Substitutions in a minibinder against a VapC family toxin

The target is a VapC family toxin of a type II toxin-antitoxin system, from the Terrabacteria group.

Target sequence: MKLLLDTHILLWALTDDARLPAKARKLIEDADNDICYSVVSPWEVQIKHDLHPDKLAVNARELAGYCEQAGFRPLSIRLQHVFGLASLEREAGAGVHKDPFDRMLVCQAAAEKMLLVTHDSRLGEYTEPCVFVV

Starting binder sequence: DERRERILRAYREAAEQAERALREAEAGEPEEDPSVVARRLMARLRKAYRENGGEPPDEPELRRAGREAARLVFRLLAEYGDEGMREVRAAL

Predicted starting complex, target first:
Amino acid sequence: MKLLLDTHILLWALTDDARLPAKARKLIEDADNDICYSVVSPWEVQIKHDLHPDKLAVNARELAGYCEQAGFRPLSIRLQHVFGLASLEREAGAGVHKDPFDRMLVCQAAAEKMLLVTHDSRLGEYTEPCVFVV
Amino acid sequence: DERRERILRAYREAAEQAERALREAEAGEPEEDPSVVARRLMARLRKAYRENGGEPPDEPELRRAGREAARLVFRLLAEYGDEGMREVRAAL
Repeated sequence: MKLLLDTHILLWALTDDARLPAKARKLIEDADNDICYSVVSPWEVQIKHDLHPDKLAVNARELAGYCEQAGFRPLSIRLQHVFGLASLEREAGAGVHKDPFDRMLVCQAAAEKMLLVTHDSRLGEYTEPCVFVV
Repeated sequence: DERRERILRAYREAAEQAERALREAEAGEPEEDPSVVARRLMARLRKAYRENGGEPPDEPELRRAGREAARLVFRLLAEYGDEGMREVRAAL
């Protein structure tokens, strides 16, 4: 199975953080699963590093290096992923969701037939079946 | 093949050394500074990755060993090593 980790799940997995949900840990530890992260995650980290270097000293290059050593594969953004943004639908009654990084992750997971592993229940409100809230 | 076995051994040894260093640090009696151990083991993971052709392992046994080694070494680094890695846990 191919997994796409969102930024929180990725960082918790990389640091073996106790906050990593047991369901996510079980999926990540299964050697039959391919573990991927989107380049959106280093992008998000770089933004936070630039804004608050005293709170987050790790930058995008360092994060990518750690991911490489952890055996996680980067997933680049392709035009197909961007085109998918126009087709995203939220379930009836769900509020507006504007986070561009989260929207891109859903599109990438859908296009690449990956399971998007996230701790954010708002991502579960998209109709796309690729979102796995843990 | 000998390259595969060498990489597998490197991963298993790194995991064992990281686990030992974590236990010693938690007990307050480390033989060696845990931050130094973490950086040395990180360099060994980089070497194993390069020997695997600059790609994550794709066969299950090697993949399992590599992920386990990385998990333990990163935990050692995050808890006792680089202050930046400790802050990663707090960033989100």

All structures and binding effects described here are computed estimates that await experimental confirmation.

The first mutant carries Val88Leu in helix 4 of the binder, where valine rests against target Leu11, Thr15 and Val58. For this variant, the predicted affinity improves, and it becomes the baseline. Leucine meets target Leu56, Val58 and Tyr66, and its extra carbon probably lets it fill this largely nonpolar patch better.

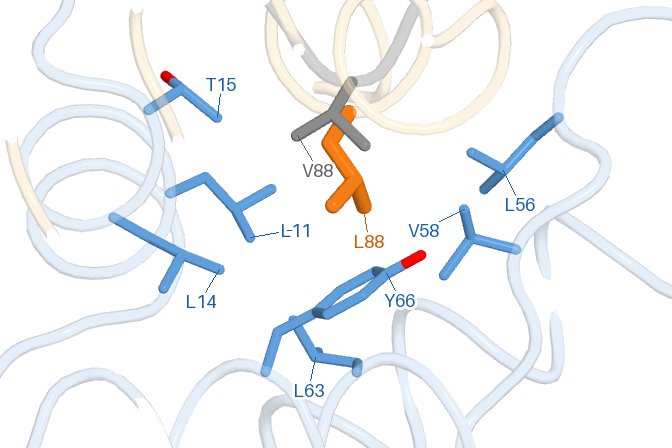
Val88Leu, with the old side chain in gray, the new one in orange and target residues, including Leu56, Val58 and Tyr66, in blue. The close-ups each come from a single predicted structure, whose polar contacts are dashed; the text goes by what most predictions agree on, which may be fewer bonds.

The next mutant combines Asp82Gly and Glu87Arg. The binder's loop residue Asp82 grazes target Tyr66, while Glu87 in helix 4 lies against target Lys55 and Leu56 and hydrogen bonds to the Ala57 backbone. With both substitutions, the binder is predicted to bind far less tightly, so neither is kept. Gly82 makes no lasting contact, and Arg87 bonds to the target's Asp54 backbone and touches Ala57. Binder Arg89 also loses two hydrogen bonds. A positive charge near target Lys55 or a more flexible loop could be responsible.

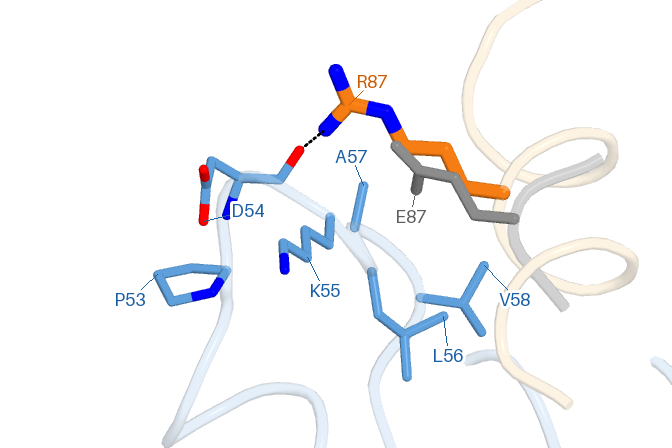
Glu87Arg beside target residues Pro53 to Val58.

Tyr49Arg is paired with Gly84Leu. In helix 2, binder Tyr49 hydrogen bonds to target Glu68 and lies against it and Gln69; Gly84 in helix 4 only brushes target Val58. Owing to this pair, the modelled complex weakens greatly, and the baseline stands. Leu84 gains contact with target Ala57 and Val58, but Arg49 scarcely reaches the target. Losing the aromatic ring may be costly, though leucine could also be crowding binder Glu87, which loses its packing.

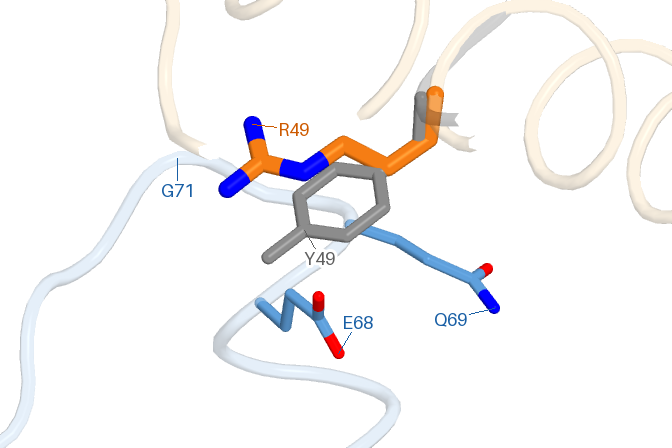
Tyr49Arg with target Glu68, Gln69 and Gly71.

Arg67Asn shortens a helix 3 side chain that hydrogen bonds to the backbone of target Asp30 and Asn33. The resulting complex is predicted to be about as tight as the baseline, and arginine is retained. The binder adopts a different pose, however, with Asn67 against target Arg78, so the result says little about whether asparagine suits the original site.

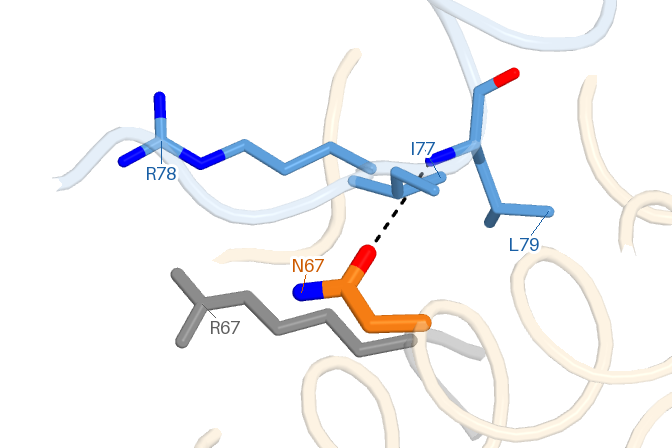
Arg67Asn near target Ile77, Arg78 and Leu79, with the old binder laid onto the new pose.

Leu88Tyr replaces the binder leucine that contacts target Leu56, Val58 and Tyr66. For this variant, the computed affinity declines sharply, and leucine stays. The mutant cannot be placed reliably on the target, so there are no contacts to interpret. Tyrosine may be too bulky or too polar for a space that accepts valine and leucine.

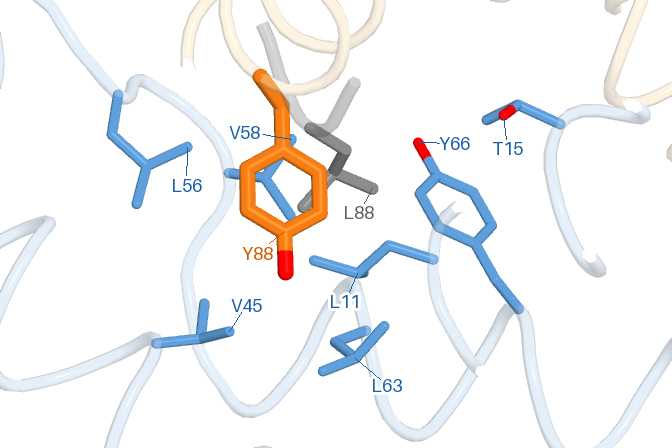
Leu88Tyr among target Leu11, Leu56, Val58 and Tyr66.

Gly66Gln adds a side chain in helix 3, where glycine has no consistent contact with the target. With this substitution, the binder is expected to bind more tightly, and Gln66 joins the baseline. It lies against target Gln69 and Ala70 and hydrogen bonds to the backbone of Glu68 and Gln69. Filling unused space likely outweighs the few contacts lost elsewhere, and replacing glycine may also steady the helix.

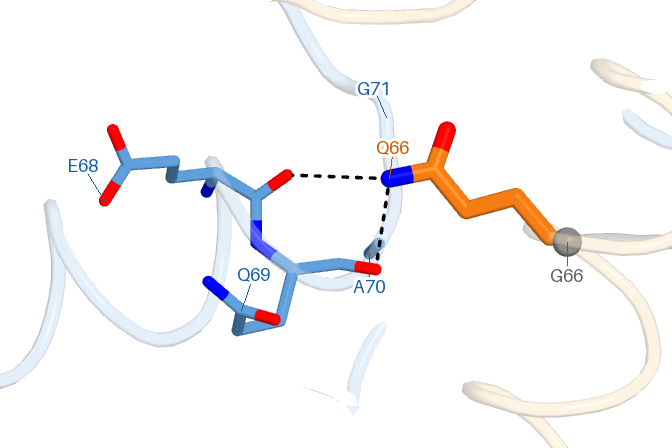
Gly66Gln opposite target Glu68, Gln69, Ala70 and Gly71.

Asp58Glu and Glu87Gln are made together. The binder's loop residue Asp58 forms a salt bridge with target Arg73, and Glu87 contacts target Lys55, Leu56 and the Ala57 backbone. Owing to these substitutions, the modelled complex strengthens, and both are carried forward. Glu58 keeps the salt bridge, while Gln87 preserves the old contacts and adds a hydrogen bond to the target's Asp54 backbone. An amide can both donate and accept hydrogen bonds, which may suit this stretch of backbone, but the contributions of the two changes cannot be separated.

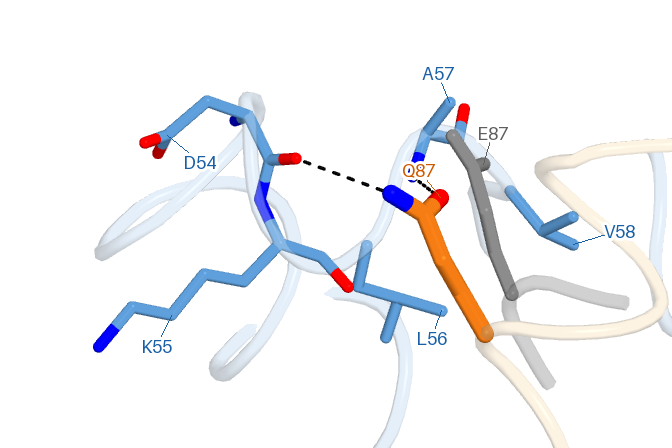
Glu87Gln alongside target Asp54, Lys55, Leu56 and Ala57.

Tyr49Phe removes the hydroxyl through which binder Tyr49 bonds to target Glu68. The complex bearing this substitution is predicted to be essentially as tight as before, so the baseline keeps tyrosine. Phenylalanine still covers target Glu68 and Gln69, suggesting that the ring matters more than the hydrogen bond.

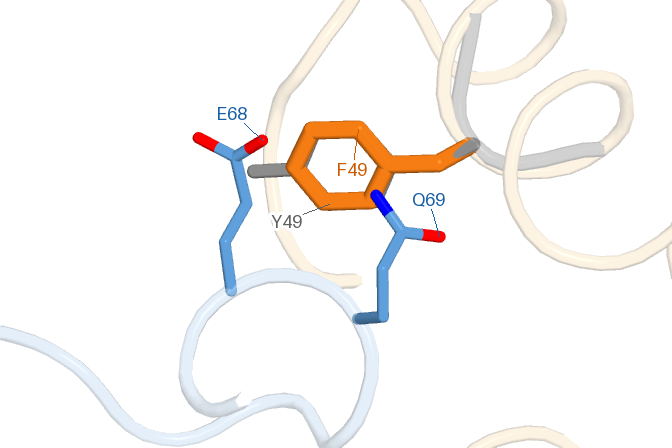
Tyr49Phe next to target Glu68 and Gln69.

Gln66Ile puts a nonpolar side chain where the binder's glutamine bonds to the target backbone and touches Gln69 and Ala70. For this variant, the predicted affinity holds steady, and Gln66 remains. Isoleucine touches only target Ala70, while binder Pro57, Pro60 and Arg63 gain contacts. The glutamine's hydrogen bonds therefore seem replaceable by packing.

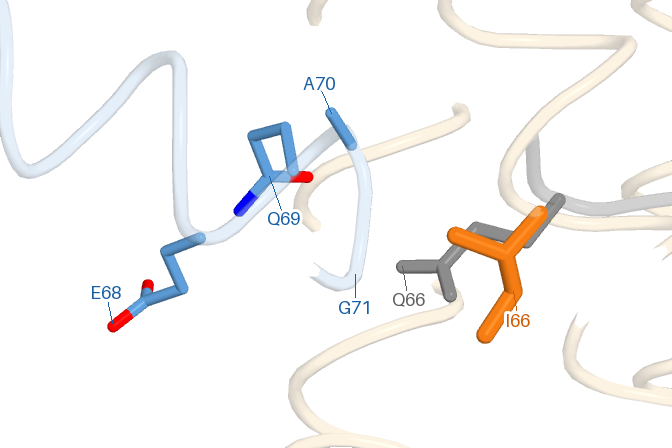
Gln66Ile with target residues Glu68 to Gly71.

Leu92Phe enlarges the binder's C-terminal residue, which sits against target Thr7, His8 and Leu11. With phenylalanine, the binder is computed to bind about as tightly, and the baseline is unchanged. The new residue keeps those partners and also reaches target Glu44, Val45 and Lys48. The added contacts bring no evident benefit, perhaps because a chain end is mobile.

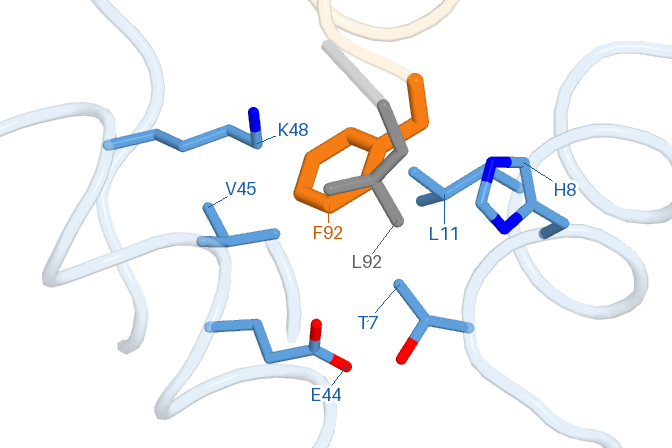
Leu92Phe amid target Thr7, His8, Leu11, Glu44, Val45 and Lys48.

Arg75Glu reverses the charge of a helix 3 residue that forms a salt bridge with target Asp16. Owing to this substitution, the modelled complex weakens markedly, and arginine is kept. Glu75 places a negative charge close to that aspartate, and the bridge from binder Arg89 to target Asp17 also disappears. Turning attraction into repulsion at this acidic loop is the likely cause.

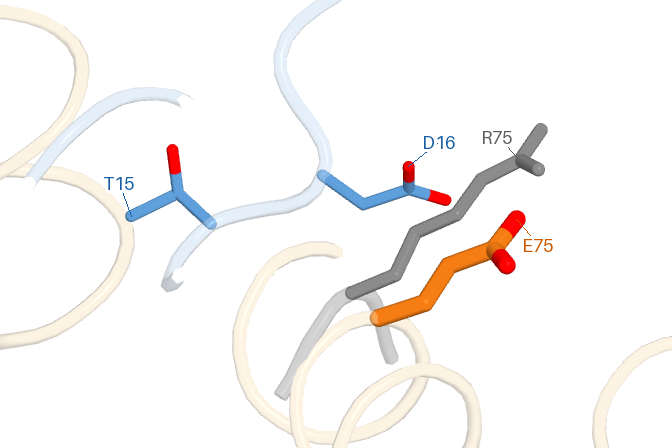
Arg75Glu beside target Thr15 and Asp16.

Another mutant joins Pro56Gln with Arg71Tyr. The binder's loop residue Pro56 leans on target Arg73, while Arg71 in helix 3 forms a salt bridge with target Asp16 and lies near the like charge of Arg25. This complex is predicted to be much looser than the baseline, and both changes are dropped. Gln56 touches target Gly71 and Arg73 and bonds to the Glu68 backbone, while binder Gln66 loses its hydrogen bonds. Tyr71 hydrogen bonds to target Asp16 but cannot balance its charge. The lost salt bridge, the loss of proline's rigidity or both may be to blame.

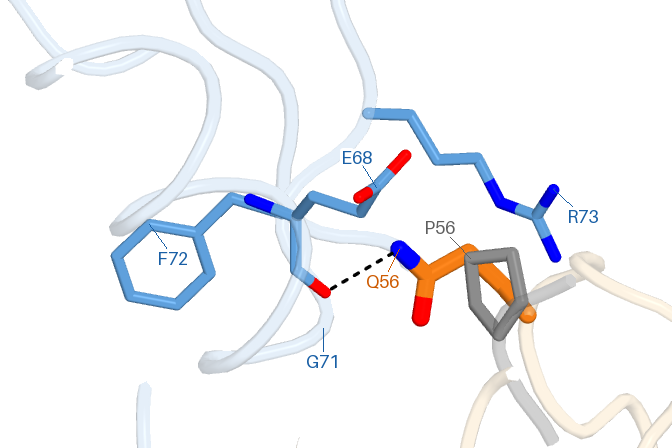
Pro56Gln near target Glu68, Gly71, Phe72 and Arg73.

Leu92Val shrinks the binder's terminal side chain, which contacts target Thr7, His8 and Leu11. For this variant, the computed affinity is about the same, and leucine is retained. Valine meets target His8, Leu11 and Trp12, and its backbone bonds to target Arg19. This position appears to accept nonpolar side chains of quite different sizes.

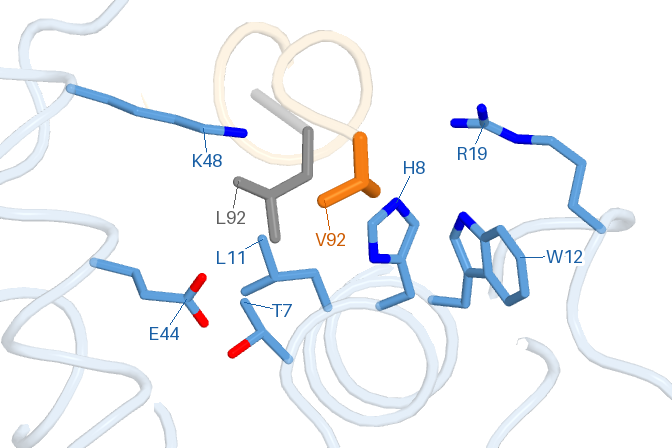
Leu92Val with target His8, Leu11, Trp12 and Arg19.

Arg67Leu replaces a binder arginine that, in the current baseline, touches target Ile35 and hydrogen bonds to the backbone of Ile28, Asp30 and Asn33. With leucine, the binder is expected to bind far less tightly, so Arg67 stays. Leucine contacts target Ile28, Glu29 and Phe72, but its side chain cannot donate hydrogen bonds to backbone carbonyls. Those bonds probably matter in this pose, since asparagine matched the baseline only in a different one.

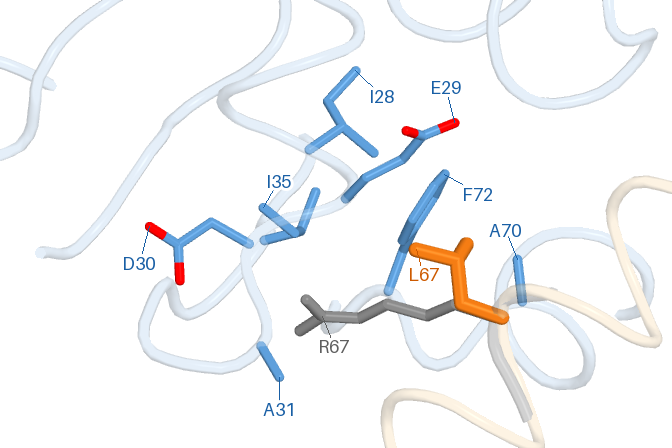
Arg67Leu among target Ile28, Glu29, Asp30, Ile35 and Phe72.

Ala10Glu is combined with Gln66Gly. Binder Ala10 in helix 1 has no regular target partner, whereas Gln66 engages target Glu68, Gln69 and Ala70. Owing to the pair, the modelled complex weakens, and neither is adopted. Neither new residue makes a lasting contact with the target. The earlier gain from Gly66Gln alone points to the return of glycine as the cause, although an effect of Glu10 cannot be excluded.

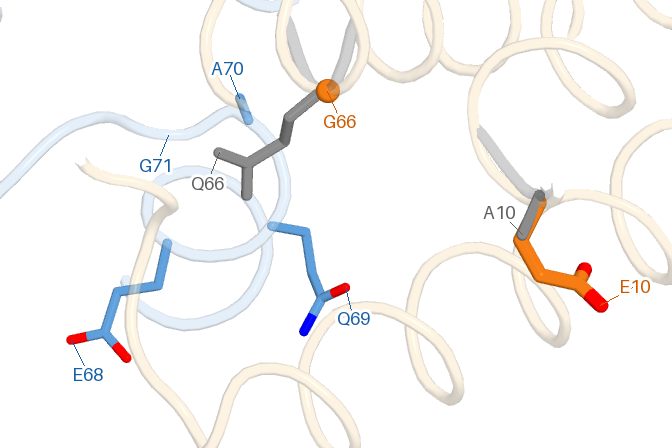
Gln66Gly in the mutant also carrying Ala10Glu, with target residues Glu68 to Gly71.

Gln87Arg changes the binder glutamine that bonds to the backbone of target Asp54 and Ala57 and rests on Lys55 and Leu56. The complex bearing arginine is predicted to be looser than the baseline, and glutamine is kept. Arg87 retains the bond to target Asp54 and touches Ala57, but gives up the second hydrogen bond and the original packing. A long, positive side chain seems to fit this loop poorly, consistent with the earlier double mutant containing Arg87.

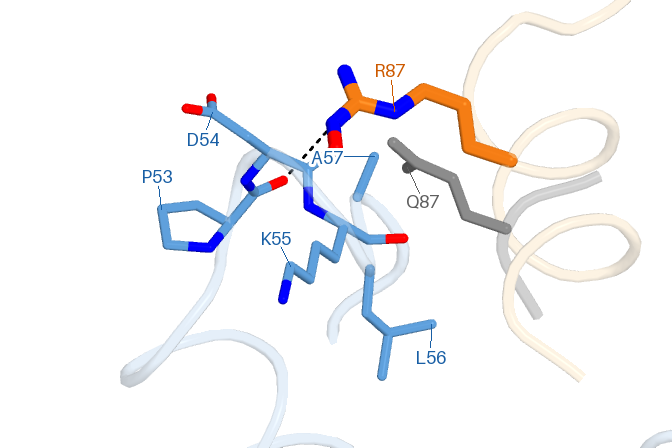
Gln87Arg beside target residues Pro53 to Ala57.

The best design in the series carries Asp58Glu, Gly66Gln, Glu87Gln and Val88Leu, and is predicted to bind far more tightly than the starting binder.

Final binder sequence: DERRERILRAYREAAEQAERALREAEAGEPEEDPSVVARRLMARLRKAYRENGGEPPEEPELRRAQREAARLVFRLLAEYGDEGMRQLRAAL

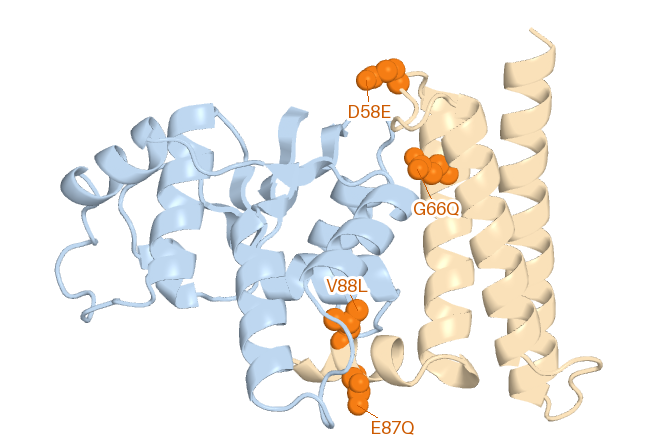
The final complex, with the target in pale blue, the binder in pale orange and the side chains that differ from the start as orange spheres.

Against this target, the predictions favor an interface carried mainly by arginines on helix 3 and nonpolar packing from helix 4. Binder Arg67 donates hydrogen bonds to the target backbone, while Arg71 and Arg75, joined by Arg89 from helix 4, complement target Asp16 and Asp17. Single substitutions support the importance of Arg67 and Arg75. At binder position 88, leucine is the best of the side chains tried against target Leu11, Leu56 and Val58.

Elsewhere on the binder, the predictions favor a side chain at 66 that reaches target Ala70, whether glutamine or isoleucine, and glutamine at 87 together with glutamate at 58. Tyrosine and phenylalanine serve about equally at 49, as do valine, leucine and phenylalanine at 92. The predictions argue against glutamate at 75, leucine at 67, tyrosine at 88, glycine at 66 and arginine at 87. Replacing the ring at 49, Pro56 or Arg71 also calls for caution, although that evidence comes only from double mutants.